The target is Scm-like with four MBT domains protein 2, from Percomorphaceae.

Target sequence: MSLFVLLSGGEEEEEEEEEEEEEEEEEDNIYLRKAIKEKHSDWTEFLVQDLTGARTAPANLLEGPLRGKNTVDLILEDSVLELRDLWDPSLYWPVRVLQNVGGRLRLRYAGLTDDHRARDTWLFYLDVRLRPLGWALENRLALEPPTVLRALNSAPYWQEALEEARLHGQKSPLPLEVFKDHEDLPHHSFRLGMKLEMVSPWEQMQICPVTVSQVYNEIYFLVTLDDLSADAAPRSVACHAHSPGILPVQWSMKNGVGLQRPRGLAGHDFDWADYLKQGGSEAAPDACFPDTEEVLLSFDSAWFQSSAANSQH

Starting minibinder sequence: MTFLDRVLNFVEKEYADDEKLQILVADYRSKAGVVKARGGIYTKKEFDDLNSIVMEIASEVLKREQ

Folding the sequences together gives this model.
Amino acid sequence: MSLFVLLSGGEEEEEEEEEEEEEEEEEDNIYLRKAIKEKHSDWTEFLVQDLTGARTAPANLLEGPLRGKNTVDLILEDSVLELRDLWDPSLYWPVRVLQNVGGRLRLRYAGLTDDHRARDTWLFYLDVRLRPLGWALENRLALEPPTVLRALNSAPYWQEALEEARLHGQKSPLPLEVFKDHEDLPHHSFRLGMKLEMVSPWEQMQICPVTVSQVYNEIYFLVTLDDLSADAAPRSVACHAHSPGILPVQWSMKNGVGLQRPRGLAGHDFDWADYLKQGGSEAAPDACFPDTEEVLLSFDSAWFQSSAANSQH
Amino acid sequence: MTFLDRVLNFVEKEYADDEKLQILVADYRSKAGVVKARGGIYTKKEFDDLNSIVMEIASEVLKREQ
Repeated sequence: MSLFVLLSGGEEEEEEEEEEEEEEEEEDNIYLRKAIKEKHSDWTEFLVQDLTGARTAPANLLEGPLRGKNTVDLILEDSVLELRDLWDPSLYWPVRVLQNVGGRLRLRYAGLTDDHRARDTWLFYLDVRLRPLGWALENRLALEPPTVLRALNSAPYWQEALEEARLHGQKSPLPLEVFKDHEDLPHHSFRLGMKLEMVSPWEQMQICPVTVSQVYNEIYFLVTLDDLSADAAPRSVACHAHSPGILPVQWSMKNGVGLQRPRGLAGHDFDWADYLKQGGSEAAPDACFPDTEEVLLSFDSAWFQSSAANSQH
Repeated sequence: MTFLDRVLNFVEKEYADDEKLQILVADYRSKAGVVKARGGIYTKKEFDDLNSIVMEIASEVLKREQ
């Protein structure tokens, strides 16, 4: 009775657990088939969740008088922030919060209206380009609109827009506790001429080879799109060690994502080893790139250099 | 794991022999992977393109389910 029952009991427990797992999978499959049928014409909510859920607010509870509140709940609509320029890290311009979805902020540059809603941008609230109102002045940095916006109106228009944004933001100041988890920018180890992969700020849905074309200081460096054509005009963006979308060479291949070939490159398939050898260049070593968890805490957007036409749904 | 990721996993498994559906799911994952590598920031065009792929996947699954 004892030995035979023990052996039988173990097999029945294992078989029962497998049956429960199969029943859960079958129930999940039934649910998913039903959901596909019900939602086949409108997947907007689920698409937003999938694309943006990879960057989540840190799980934290505020301390002191705000104990028990989520940091992202402090960011009210109509709050005013300052946003760093993509090209010149010494330039800032005010932005207004139009929407806050779990710490993902829809932002509009001061001086733009609803007629320019296609130029609204979405940033995570911990994005290192976002600073509190007054940051540029406090740090002796310049307040200038991005170059592409400057052409839309006169200098007096932008000066008035700046003043209106500052007055508006002073009436509803954003609590500084929002920035308590904001990253201090780390020192980088990139060197002039190093090559890497980057999510293109210039072409939608592209990863492209880029080269470190300038080292500004211990914090910022410049990358330029690799372009071998005779009429290439340089396209560049300022980066730091934790910039989102800077990737080691071979990242695209390892992750099954296409890599944009440099213009003017002859031959068939792109191969990093051959490309580096032909140019006498070296890849940025893995040590230049942070661990995955460090990247998840660092938020910086790559902006289209020729246009502020990045709109989200 | 997001709801859409669960749906795509289901399609990959249940329609493993379906070339068209496998191509569509792979195309979505490749393009969405670019957006995710950039921290989840997207343009309207990028969103619309991805949404079109998802809607086509849903439509093709419905055709197969009668």

Every binding outcome here is judged from the interface of a predicted structure, so structures and outcomes alike are computed rather than measured.

## Design 1: Position 6

Changing Arg6 to Tyr in binder helix 1 is predicted to weaken binding relative to the starting sequence, which remains the reference. Arginine forms a salt bridge with target Asp28, whereas tyrosine rests against target Leu32. The new nonpolar contact apparently does not make up for the lost charge pair.

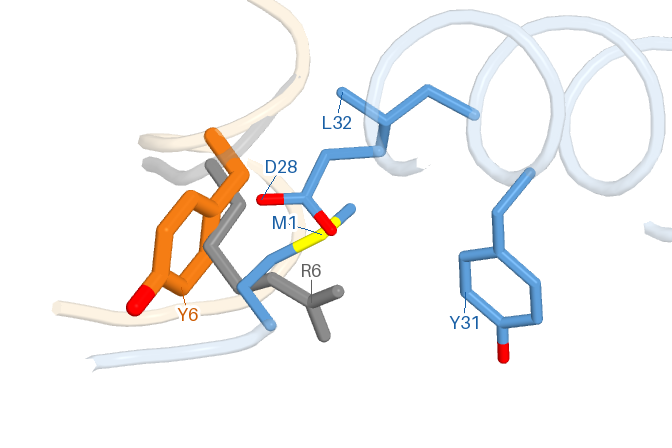
Arg6 to Tyr near target Asp28, Tyr31 and Leu32, with the old side chain gray, the new one orange and target residues blue. These views use one predicted model apiece and draw its polar contacts as dashes; the text counts only contacts that most of the models share.

## Design 2: Positions 46 and 47

Glu46 to Leu and Phe47 to Ser, both in helix 3, together give a large predicted loss. In the reference, Glu46 lies against target Gln204 and Met205, while Phe47 covers target Thr44, Leu47 and Val48. The altered binder cannot be placed reliably on the target. Losing an aromatic ring from a largely nonpolar patch is a plausible cause, but the two changes cannot be separated.

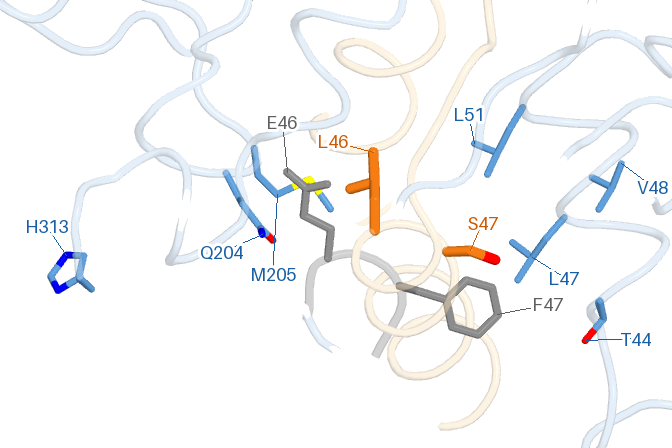
Glu46 to Leu and Phe47 to Ser, with target Thr44, Leu47, Val48, Gln204 and Met205.

## Design 3: Positions 3 and 32

With Phe3 to Glu in helix 1 and Ala32 to Met in helix 2, the design underperforms in silico. Phe3 sits among target Tyr31, Leu32, Ala35 and Phe46. Glutamate keeps only the two aromatic partners, hydrogen bonding to Tyr31, while Met32 reaches target Leu51, which alanine only grazes. A charge in the hydrophobic cluster is probably unfavorable, although the methionine may also contribute.

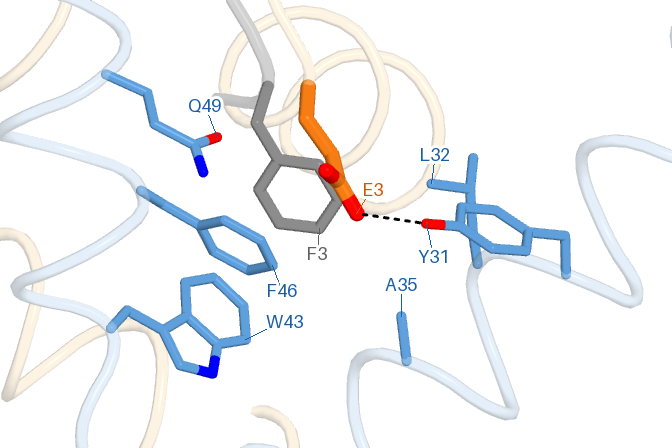
Phe3 to Glu among target Tyr31, Leu32, Ala35 and Phe46.

## Design 4: Position 35

Val35 to Ile, in helix 2, comes out behind in the prediction. Valine touches target Leu51 and Met205, and isoleucine retains only Leu51. Binder Lys45 and Glu46 also lose contact with target Gln204, suggesting that even one extra carbon here shifts how the binder sits.

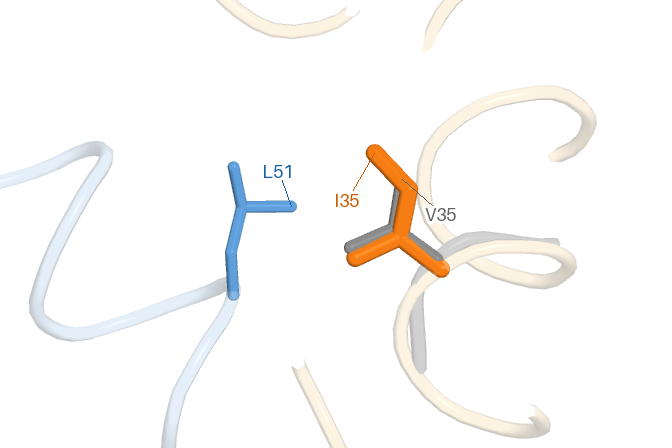
Val35 to Ile beside target Leu51, with the old binder superimposed on the new pose.

## Design 5: Position 3

The design carrying Phe3 to Gln alone is expected to be a weaker binder. Of the ring's partners, glutamine keeps only target Phe46, and a distant backbone hydrogen bond between binder Ala37 and target Gly245 also disappears. Since glutamine is neutral, the likely problem shared with the earlier glutamate is the loss of a broad hydrophobic surface.

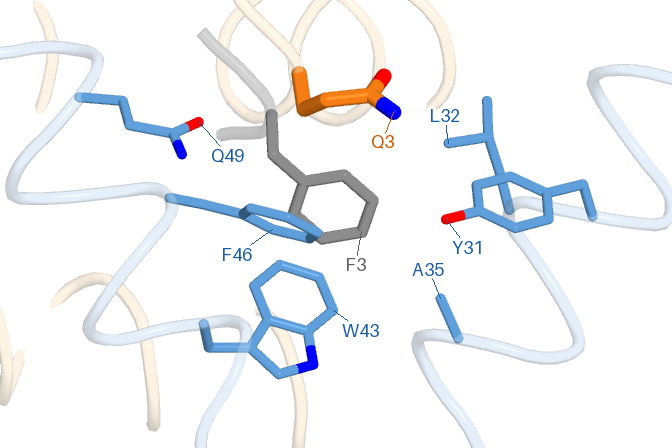
Phe3 to Gln among target Tyr31, Leu32, Ala35 and Phe46.

## Design 6: Position 38

Arg38 to Gly, at the end of helix 2, is predicted to strengthen binding and gives the new reference. Arginine leans on target Val199, whereas glycine only brushes Val199, Pro244 and Gly245. The added contacts lie elsewhere: binder Phe3 meets target Trp43, binder Val34 meets target Gln206, and binder Lys36 meets target Leu51. Removing a long side chain, or freeing the backbone where the helix ends, may let the binder settle more closely.

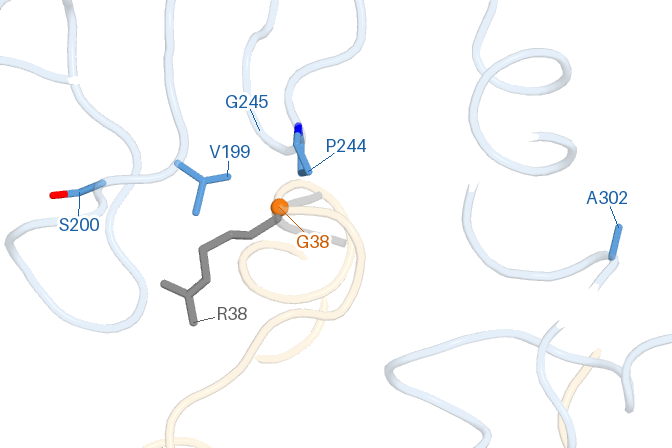
Arg38 to Gly near target Val199, Pro244 and Gly245.

## Design 7: Position 5

Asp5 to Ser, in helix 1, leaves predicted binding about the same and is not retained. Both side chains make only marginal contact with target Asp50. Removing one of two neighboring negative charges can relieve repulsion, but this pair seems too loosely associated to matter.

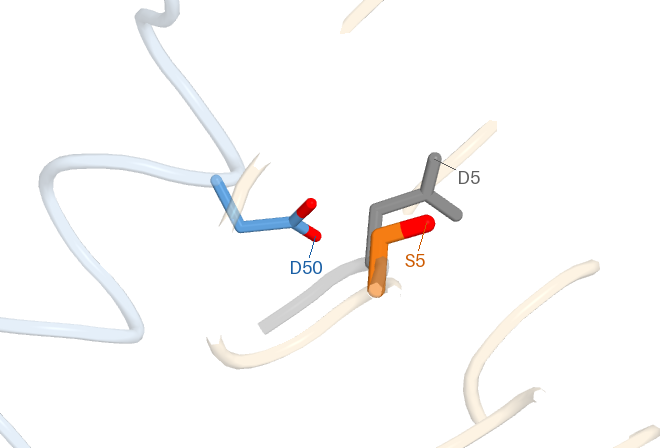
Asp5 to Ser beside target Asp50.

## Design 8: Position 19

Glu19 to Pro, in helix 2, comes out roughly level in the prediction, and the reference stands. Neither residue has a consistent partner on the target, which probably explains the tolerance. A hydrogen bond between binder Thr43 and target Gln204 is lost without evident cost.

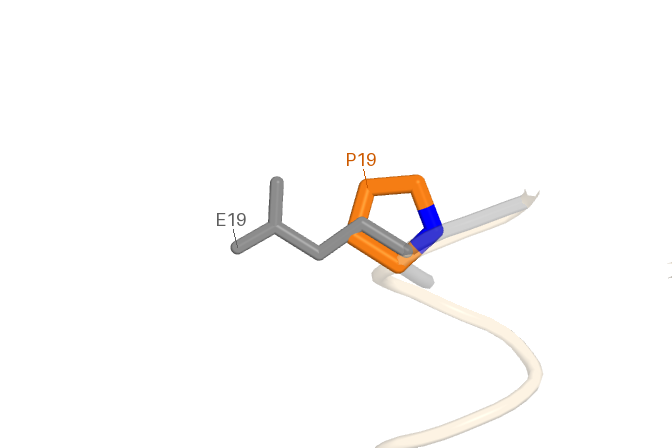
Glu19 to Pro, with no target residue near enough to be drawn.

## Design 9: Positions 15 and 32

Combining Tyr15 to Arg, in the loop after helix 1, with Ala32 to Leu is predicted to weaken binding greatly. The original residues only skim target Arg33 and Leu51, respectively, and the new complex is too uncertain for its contacts to explain the result. Arginine might repel target Arg33, leucine might crowd the interface, or either might disturb the binder's fold.

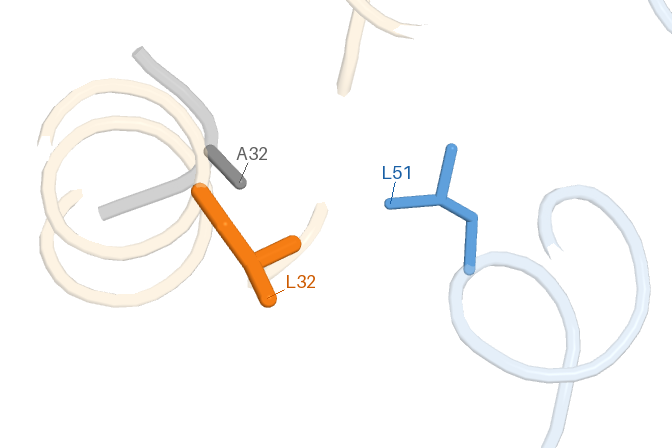
Ala32 to Leu beside target Leu51.

## Design 10: Positions 3 and 46

Phe3 to Arg together with Glu46 to Arg falls far behind in the prediction. Arg3 keeps target Phe46 and makes a backbone hydrogen bond to target Gln49, but gives up the rest of the hydrophobic cluster. Arg46 still touches target Met205, yet loses glutamate's hydrogen bond to that residue's backbone and its contact with target Gln204. Both sites appear poorly suited to arginine, though their shares of the loss are unknown.

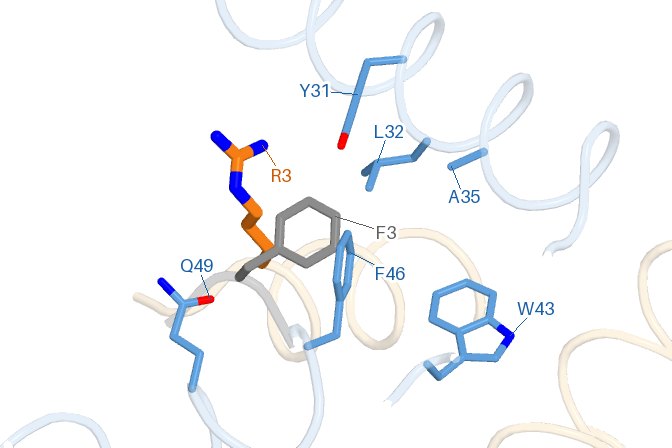
Phe3 to Arg among target Tyr31, Leu32, Trp43, Phe46 and Gln49.

## Design 11: Positions 42 and 44

Tyr42 to Phe, in the loop before helix 3, and Lys44 to Gln, at the start of that helix, together outperform the reference in silico, and both are carried forward. Phe42 keeps tyrosine's contact with target Leu51 and adds target Thr52 and Trp122, forming a backbone hydrogen bond with the latter. Where Lys44 has no stable partner, Gln44 hydrogen bonds to target Arg106, Trp122 and, backbone to backbone, Asp120.

Nearby, binder Lys45 bonds to the backbone of target Ala118, and binder Asp48 forms a salt bridge with target Arg117. A neutral amide plausibly suits this arginine-bearing surface better than a positive lysine, and phenylalanine is easier to bury than tyrosine, but neither change is tested alone.

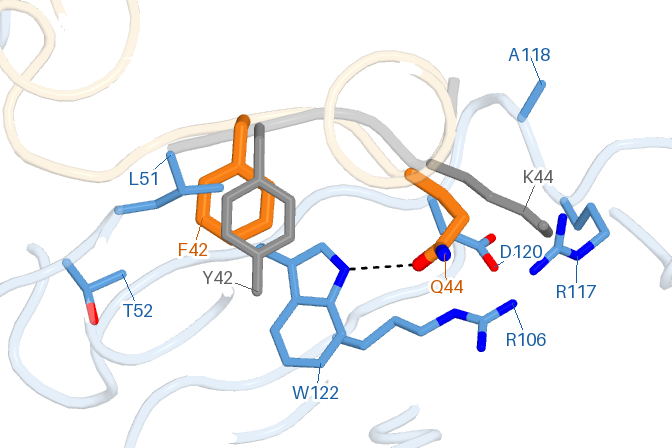
Tyr42 to Phe and Lys44 to Gln, with target Leu51, Arg106, Arg117, Asp120 and Trp122.

## Design 12: Position 51

Asn51 to Met, in helix 3, brings a predicted gain and becomes part of the reference. Asparagine contacts target Leu47, while methionine spans both Leu47 and Trp43. A flexible, nonpolar side chain probably matches this hydrophobic surface better than a short amide does, even though binder Ala58 loses its own contact with target Trp43.

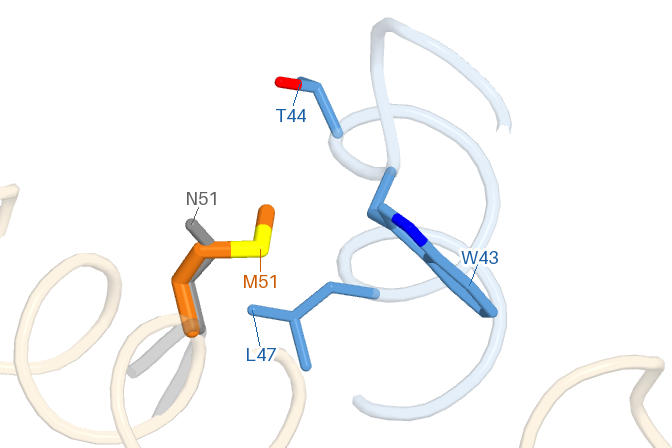
Asn51 to Met beside target Trp43, Thr44 and Leu47.

## Design 13: Position 41

Ile41 to Tyr, in the loop before helix 3, makes no appreciable difference in silico, so isoleucine stays. Isoleucine lies against target Leu123 and Pro244, and tyrosine against target Thr121 and Leu123. Exchanging one contact for another appears to be an even trade.

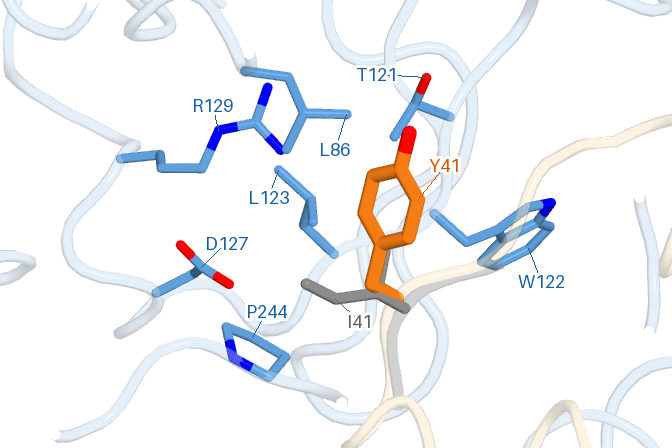
Ile41 to Tyr near target Thr121, Leu123 and Pro244.

## Design 14: Positions 40 and 46

With Gly40 to Leu in the same loop and Glu46 to Phe, the design is expected to be a much weaker binder. Gly40 lightly touches target Thr52, Arg104 and Trp122, whereas leucine finds no lasting contact. Phe46 stays against target Gln204 and Met205 but lacks the hydrogen bond to the Met205 backbone. That missing bond, a loop shape that depends on glycine, or both could account for the loss.

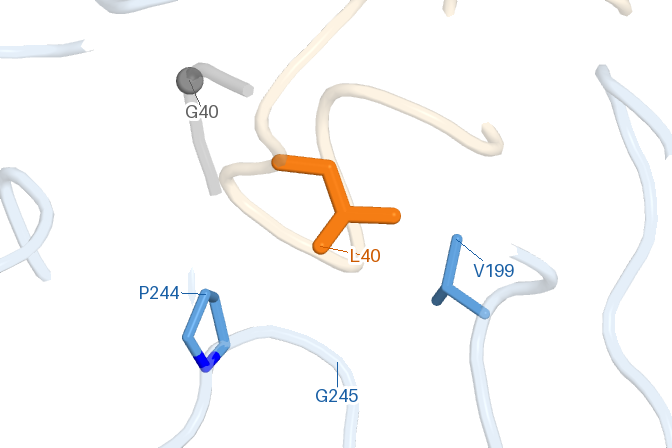
Gly40 to Leu with target Val199, Pro244 and Gly245, the old binder superimposed on the new pose.

## What the predictions favor

Design 12 is the best overall and comes out far ahead of the starting binder, with a confidently predicted interface. It carries Arg38 to Gly, Tyr42 to Phe, Lys44 to Gln and Asn51 to Met.

Final sequence: MTFLDRVLNFVEKEYADDEKLQILVADYRSKAGVVKAGGGIFTQKEFDDLMSIVMEIASEVLKREQ

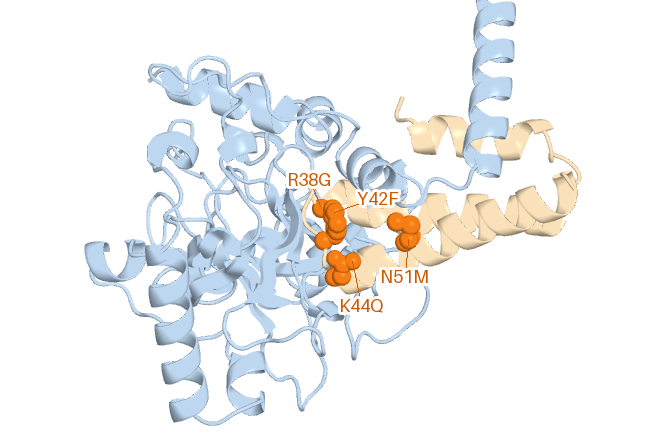
The final complex, with the target pale blue, the binder pale orange and the side chains that differ from the start as orange spheres.

The predictions favor hydrophobic coverage of the target's helical surface from Tyr31 to Leu51. Binder Phe3, Leu4, Phe10, Phe47, Leu50 and Met51 supply much of it, with the most direct evidence for an aromatic ring at position 3 and a flexible nonpolar side chain at 51. Salt bridges border this surface, joining binder Arg6 to target Asp28, binder Lys36 to target Asp50, and binder Glu14 and Glu65 to target Arg33.

Around the binder's second loop, the models prefer valine to isoleucine at 35 and glycine to arginine at 38. They also favor the pairing of Phe42 with neutral, hydrogen-bonding Gln44, which extends the interface to target Arg106 and Trp122. Binder positions 5, 19 and 41 tolerate the substitutions tried, without predicted benefit.

The predictions disfavor polar or charged residues at binder position 3 and the loss of the Arg6 salt bridge. Every design that replaces Glu46 falls far behind, though always alongside a second change, so keeping its hydrogen-bond acceptor is prudent rather than proven. The same caution applies to shrinking binder Phe47, putting a positive charge at 15, or adding bulk at Ala32 or Gly40.